Biochemist: The target is a diamine N-acetyltransferase from the Terrabacteria group: MVRIEKLHEQNVKDCLHLKVTEDQDSFVSSFTESLAKAFIYYNQVTPFVIYNGTRVVGFILIRFNPDQNNYFIWQFLIDQHDQGKGYGEKALLQTIDWIRMDPRNQEIVTTYKIGNEKAVNLFNKFGFEQFEKIEDEVNVKLSL

The starting binder is a nanobody: EVQLVESGGGLVQAGGSLRLSCVASGITVRNSVIAWYRQPPGNERDWVATITKNGTAYADSVKGRFTVSRDNAKNTLYLQMNSLEPEDTATYYCWDIRKSIWGQGTLVTVSS

Folding the sequences together gives this model.
Amino acid sequence: MVRIEKLHEQNVKDCLHLKVTEDQDSFVSSFTESLAKAFIYYNQVTPFVIYNGTRVVGFILIRFNPDQNNYFIWQFLIDQHDQGKGYGEKALLQTIDWIRMDPRNQEIVTTYKIGNEKAVNLFNKFGFEQFEKIEDEVNVKLSL
Amino acid sequence: EVQLVESGGGLVQAGGSLRLSCVASGITVRNSVIAWYRQPPGNERDWVATITKNGTAYADSVKGRFTVSRDNAKNTLYLQMNSLEPEDTATYYCWDIRKSIWGQGTLVTVSS
């Protein structure tokens, strides 16, 4: 059963094993980098751990931007050995549900690099649509 | 009050076709982001297709066999299912992603 849970003292070590494939390293920040961002921006971000049963399989970092009333999905990774099993889809569903409960939110935004087909396929399932392309990155959004 | 009502399910032989409907009220399907999901007996819900104003995306397992369309005048979405297989047996739901509203589902049974 896939579920998301906020990052806390008792689950942070279980995330240290999370890695993406070599092809994905240029697209996706490490869990350690994401943790550093969460420390620096602690009052703007919500870090989620993704479980399948009792095992950690991934991580999501989201940020609320009060100037634009949107959430930004800043990091979203599934461990290389757990990809292709629908875990990202189920985690994104729960993340959107969590965001939906914030009445300030008007939209969810994320960015991925051109060529990241797994990201394209995932976000298309939820109706995210491109609104801007800057250099080698694509910005997509879902309005709520 | 937002409501989605699925219909058109039933028993069909393998190789056959069905057209499911999702009638919306309280929202306008023209601008909605709506997905079809299915729940096979004893399993979790699986994504089938998503339609937005700009296009449609399909699960690999149904590409070329299933088509989503909308009828804005009837405020209705359709799922046309062709070349049905026993593995397509499930309860089919439409889901408004923005409002998080699910229909109650319609059962499709595909016999061999």
């Amino acid at each position: 059963m896939v579920r998301i849970e906020k990052l806390h003292e008792q689950n942070v070590k279980d995330c240290l094993h999370l890695k993406v494939t070599e092809d994905q390293d240029s697209f996706v920040s490490s869990f350690t980098e994401s943790l550093a961002k969460a420390f620096i921006y602690y009052n703007q971000v919500t870090p989620f751990v993704i479980y399948n049963g009792t095992r950690v399989v991934g991580f999501i970092l989201i940020r609320f931007n009060p100037d634009q009333n949107n959430y930004f999905i800043w990091q979203f990774l599934i461990d290389q050995h757990d990809q292709g099993k629908g875990y990202g889809e189920k985690a994104l569903l729960q993340t959107i549900d969590w965001i939906r409960m914030d009445p300030r939110n008007q939209e969810i935004v994320t960015t991925y690099k051109i060529g990241n087909e797994k990201a394209v396929n995932l976000f298309n399932k939820f109706g995210f649509e491109q609104f801007e392309k800057i250099e080698d990155e694509v910005n997509v959004k879902l309005s709520l | 009050e937002v409501q989605l009502v699925e219909s058109g399910g039933g028993l069909v032989q393998a190789g056959g076709s069905l057209r499911l409907s999702c009638v919306a009220s309280g929202i306008t399907v023209r601008n909605s982001v709506i997905a079809w999901y299915r729940q096979p007996p004893g399993n979790e819900r699986d994504w089938v297709a998503t339609i937005t104003k700009n296009g449609t995306a399909y699960a690999d397992s149904v590409k070329g066999r299933f088509t989503v369309s909308r009828d804005n005048a009837k405020n209705t979405l359709y799922l046309q299912m062709n070349s049905l297989e026993p593995e397509d047996t499930a309860t089919y739901y439409c889901w408004d992603i923005r409002k998080s509203i699910w229909g109650q589902g319609t059962l499709v049974t595909v016999s061999s």

Where do they meet?

Structural biologist: Across target helices bearing E89, K90, L93, R100 and N124 to F126, the G127–F128 loop, and strands bearing E129, Q130, L142 and S143. Numbering is sequential along each chain, without an antibody scheme. All structures and binding outcomes here are computed, and none has been measured. Each mutant is built on the baseline, the best design so far, and replaces it only by doing better.

Biochemist: Binder G55 and A57, in CDR2, have no steady target contact. Is binding diminished in G55K+A57R?

Structural biologist: Yes, predicted binding is diminished. No reliable pose emerges. Two long cations may be unwelcome near target K125, but neither can be blamed individually.

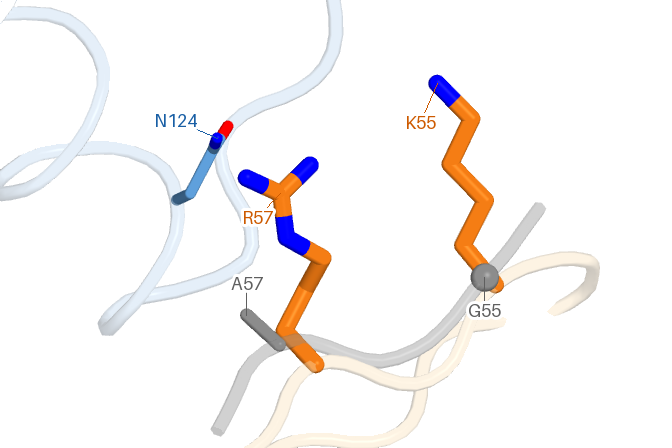
G55K+A57R near target N124, with old side chains gray, new ones orange and target residues blue. The close-ups each come from a single predicted structure, whose polar contacts are dashed; only those that persist from model to model count as bonds in the text.

Biochemist: In CDR3, R98 rests against target S143 and hydrogen-bonds to its backbone, while its own backbone bonds to target R100. Would R98N make the binder better?

Structural biologist: Probably not; it looks worse, with no dependable placement. Asparagine may be too short to reach S143.

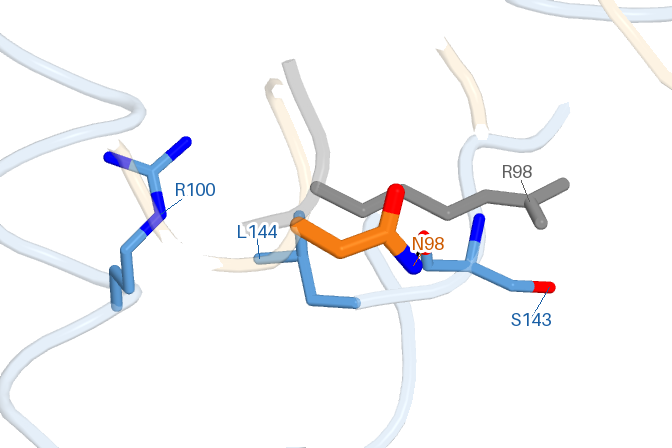
R98N with target R100, S143 and L144.

Biochemist: If the binder carried A57N alone, at that unengaged CDR2 position, would binding get stronger?

Structural biologist: Yes, it is predicted to strengthen, so this becomes the baseline. N57 lies against target N124. A small neutral amide plausibly suits that polar helix surface and reaches farther than alanine.

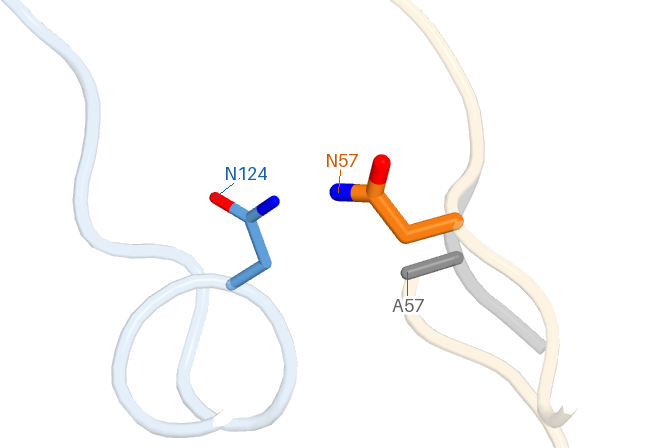
A57N beside target N124.

Biochemist: Back to R98, which holds target S143 and R100. Would R98Q outcompete the baseline?

Structural biologist: Yes, plausibly it would, and it is carried forward. Glutamine keeps both hydrogen bonds, apparently having the reach asparagine lacks. Packing on S143 disappears, as does that of binder T50 on target K125, so the contacts don't explain the gain.

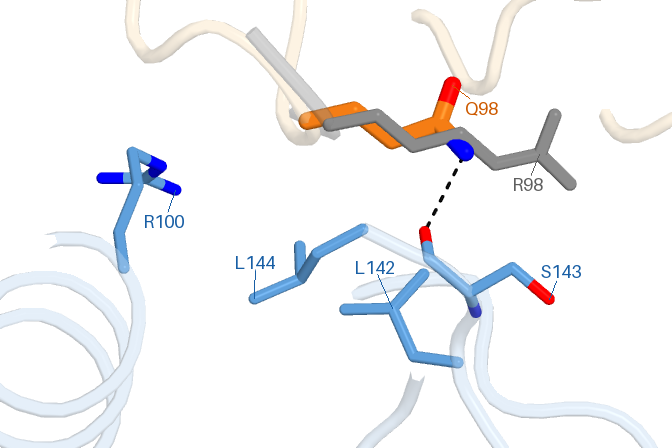
R98Q with target R100, L142, S143 and L144.

Biochemist: In CDR2, T52 sits against target G127 and E129, hydrogen-bonding to the latter. S100, in CDR3, grazes target D97 and R100. Judge T52P+S100A: does binding drop?

Structural biologist: Yes, it drops in the prediction. P52 touches only E129, and A100 leans on target R100. Binder K53 and N54 gain backbone bonds to E129, but N54 loses its side-chain hold there, and Q98 its bond to R100. Losing threonine's hydroxyl may matter, though the mutations aren't separated.

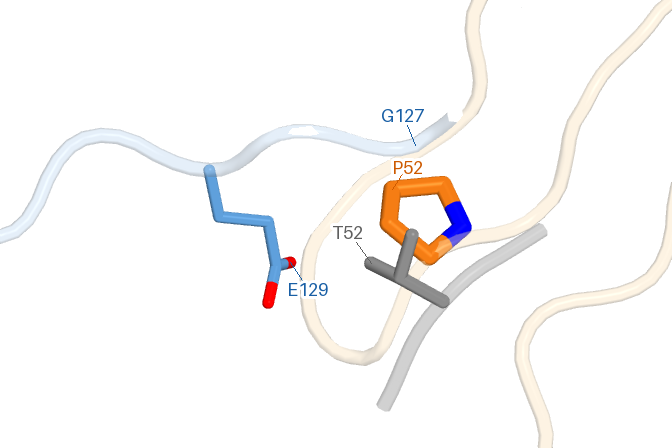
T52P with target G127 and E129.

Biochemist: V33, in CDR1, contacts target L142, and K99, in CDR3, brushes target R100. Is V33W+K99H likely to hurt the interaction?

Structural biologist: Yes, it likely hurts badly. The complex becomes uncertain. Tryptophan could overcrowd the space by L142, although histidine may contribute.

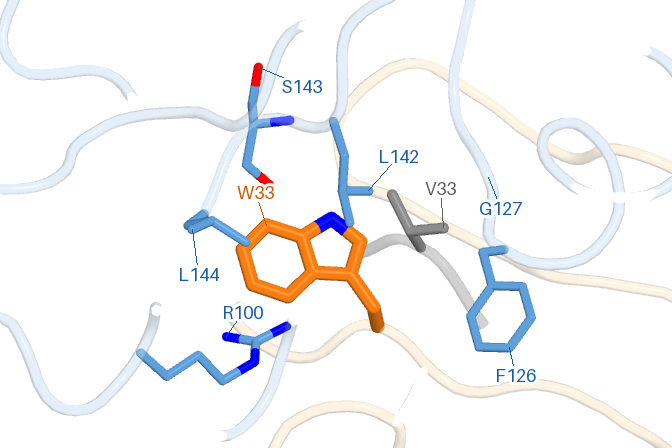
V33W with target R100, F126, G127, L142, S143 and L144.

Biochemist: In CDR3, W95 covers target L93 and F126. I97 also touches F126, and its backbone bonds to target R100. Is binding diminished in W95Q+I97V?

Structural biologist: Yes, greatly diminished by prediction, and no convincing pose remains. Both mutations remove nonpolar surface, so together they probably leave this hydrophobic patch poorly covered.

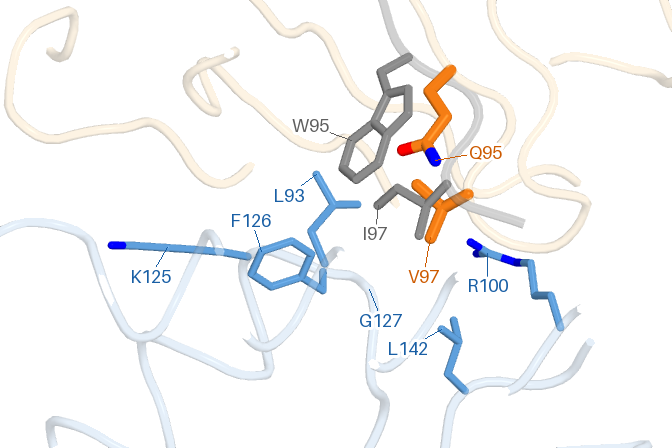
W95Q+I97V with target L93, R100, K125, F126, G127 and L142.

Biochemist: N54, in CDR2, nestles against target E129 and hydrogen-bonds to it. Would N54P make the binder better?

Structural biologist: Probably not; it looks far worse and has no settled placement. Proline cannot donate a hydrogen bond and may distort the loop.

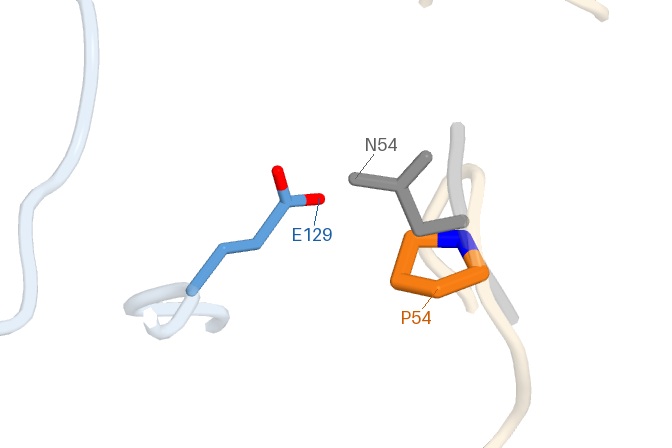
N54P beside target E129.

Biochemist: If T52D replaced the threonine touching target G127 and bonding to E129, would binding get stronger?

Structural biologist: No, it is expected to weaken sharply. The binder cannot be placed reliably. Aspartate swaps a hydrogen-bond donor for a negative charge, which presumably repels the glutamate.

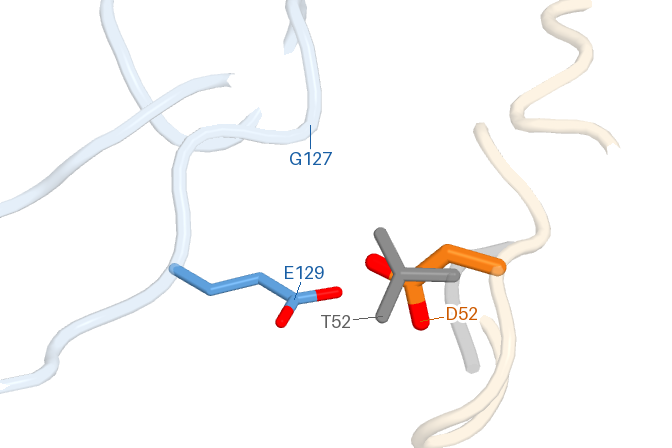
T52D with target G127 and E129.

Biochemist: Would N54W, replacing that asparagine bonded to target E129, outcompete the baseline?

Structural biologist: No, plausibly it would lose heavily. No trustworthy pose appears. The rigid indole may be too bulky for this polar stretch of strand.

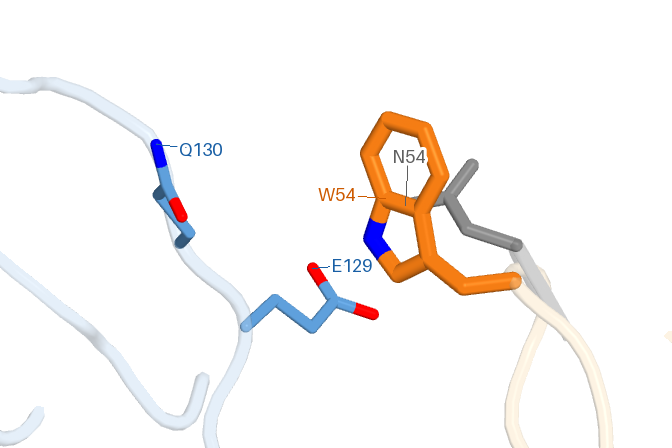
N54W with target E129 and Q130.

Biochemist: Judge W95Y, changing only the ring over target L93 and F126: does binding drop?

Structural biologist: Yes, modelled binding drops. Tyrosine keeps L93 but loses F126. Binder T50 regains target K125 and binder S100 bonds to target D97, without making up the difference. Spanning both hydrophobic residues seems to take the larger ring.

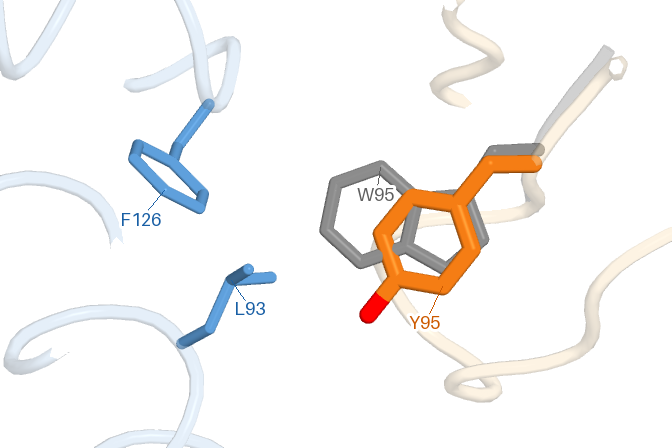
W95Y with target L93 and F126.

Biochemist: N54 bonds to target E129, which neighboring G55 only skims. Is N54Q+G55Y likely to hurt the interaction?

Structural biologist: No, it should help, and the pair joins the baseline. Q54 lies against E129, bonds to it through its own backbone, and also bonds to the backbone of target Q130. Y55 settles against target N124, G127 and F128, hydrogen-bonding to the N124 side chain and the backbones of N124 and F128. Binder V33 also meets target G127, T50 returns to K125, and K53 gains a backbone bond to E129. Tyrosine seems to fill space glycine leaves empty, but the credit belongs to the pair.

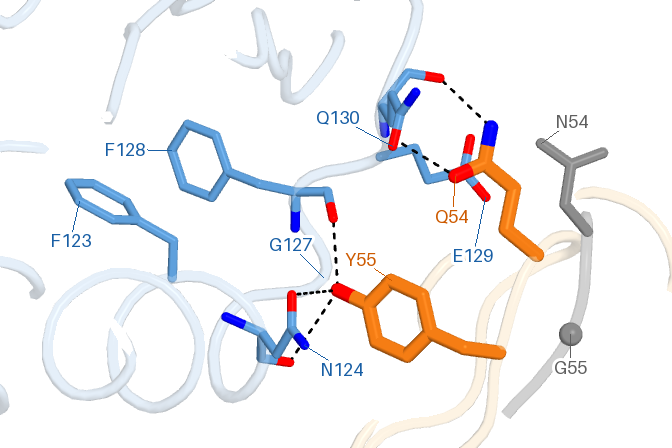
N54Q+G55Y with target F123, N124, G127, F128, E129 and Q130.

Biochemist: Binder S100 now rests on target R100. Is binding diminished in S100D?

Structural biologist: Yes, predicted binding is severely diminished, with no credible pose. A salt bridge to the arginine might seem available, but nearby target D97 may repel the new carboxylate.

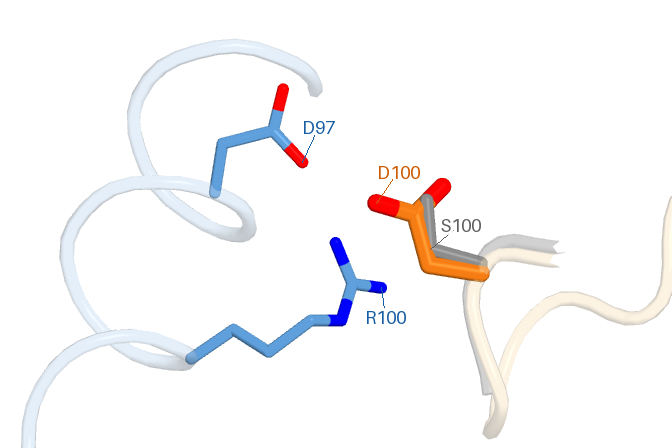
S100D laid onto the baseline's pose, with target D97 and R100.

Biochemist: Q98 bonds to the backbone of target S143. Would reverting it with Q98R make the binder better?

Structural biologist: Probably not; it looks unchanged, so glutamine stays. Arginine keeps that bond and restores packing on S143. Glutamine's earlier advantage apparently depends on context, and reach may matter more than charge.

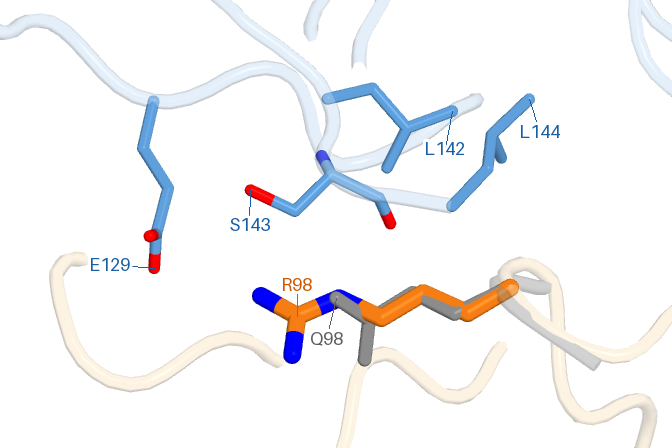
Q98R with target E129, L142, S143 and L144.

Biochemist: Q54 engages target E129 and the Q130 backbone. If the binder carried Q54T, would binding get stronger?

Structural biologist: No, it is predicted to weaken instead. Threonine still touches and hydrogen-bonds to E129, but the Q130 bond goes, along with the backbone bonds from binder positions 53 and 54 to E129. Glutamine's length therefore seems useful alongside Y55.

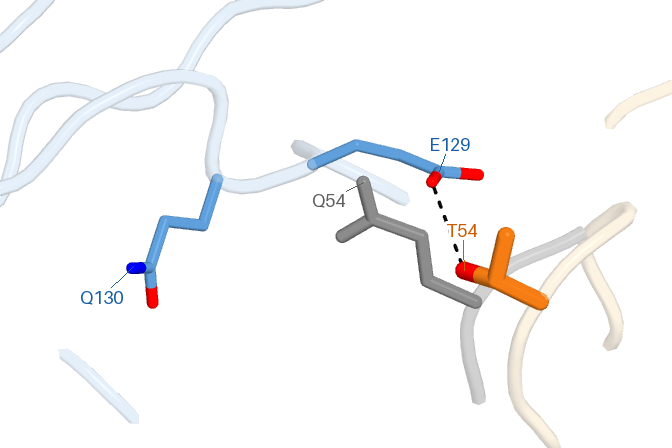
Q54T with target E129 and Q130.

Biochemist: Which design is best overall?

Structural biologist: N54Q+G55Y+A57N+R98Q, predicted to bind far better than the start, with moderate confidence in its interface: EVQLVESGGGLVQAGGSLRLSCVASGITVRNSVIAWYRQPPGNERDWVATITKQYTNYADSVKGRFTVSRDNAKNTLYLQMNSLEPEDTATYYCWDIQKSIWGQGTLVTVSS

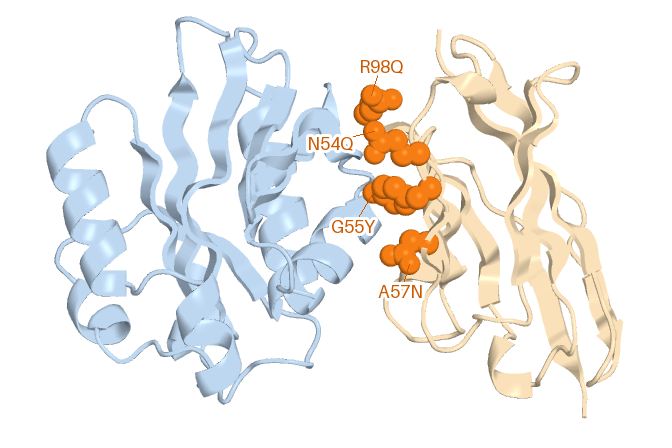
The whole final complex, with the target pale blue, the binder pale orange and side chains that differ from the start as orange spheres.

Biochemist: So what does this target want from a binder?

Structural biologist: The predictions favor hydrophobic cover from binder W95 and I97 over target L93 and F126, with compact V33 by L142. In CDR2, they favor neutral hydrogen bonders, T52 and Q54, along target E129 and Q130, with Y55 against the neighboring loop. N57 helps too, although its contact with target N124 isn't evident in the final complex. Position 98 suits glutamine or arginine, long enough to reach the target's S143 backbone.

Binder Y37, E44, W47 and T50 hold target E89, K90 and K125, but are never varied. The predictions disfavor aspartate at binder positions 52 and 100, proline or tryptophan at 54, a smaller ring at 95, asparagine at 98, and paired positive charges at 55 and 57.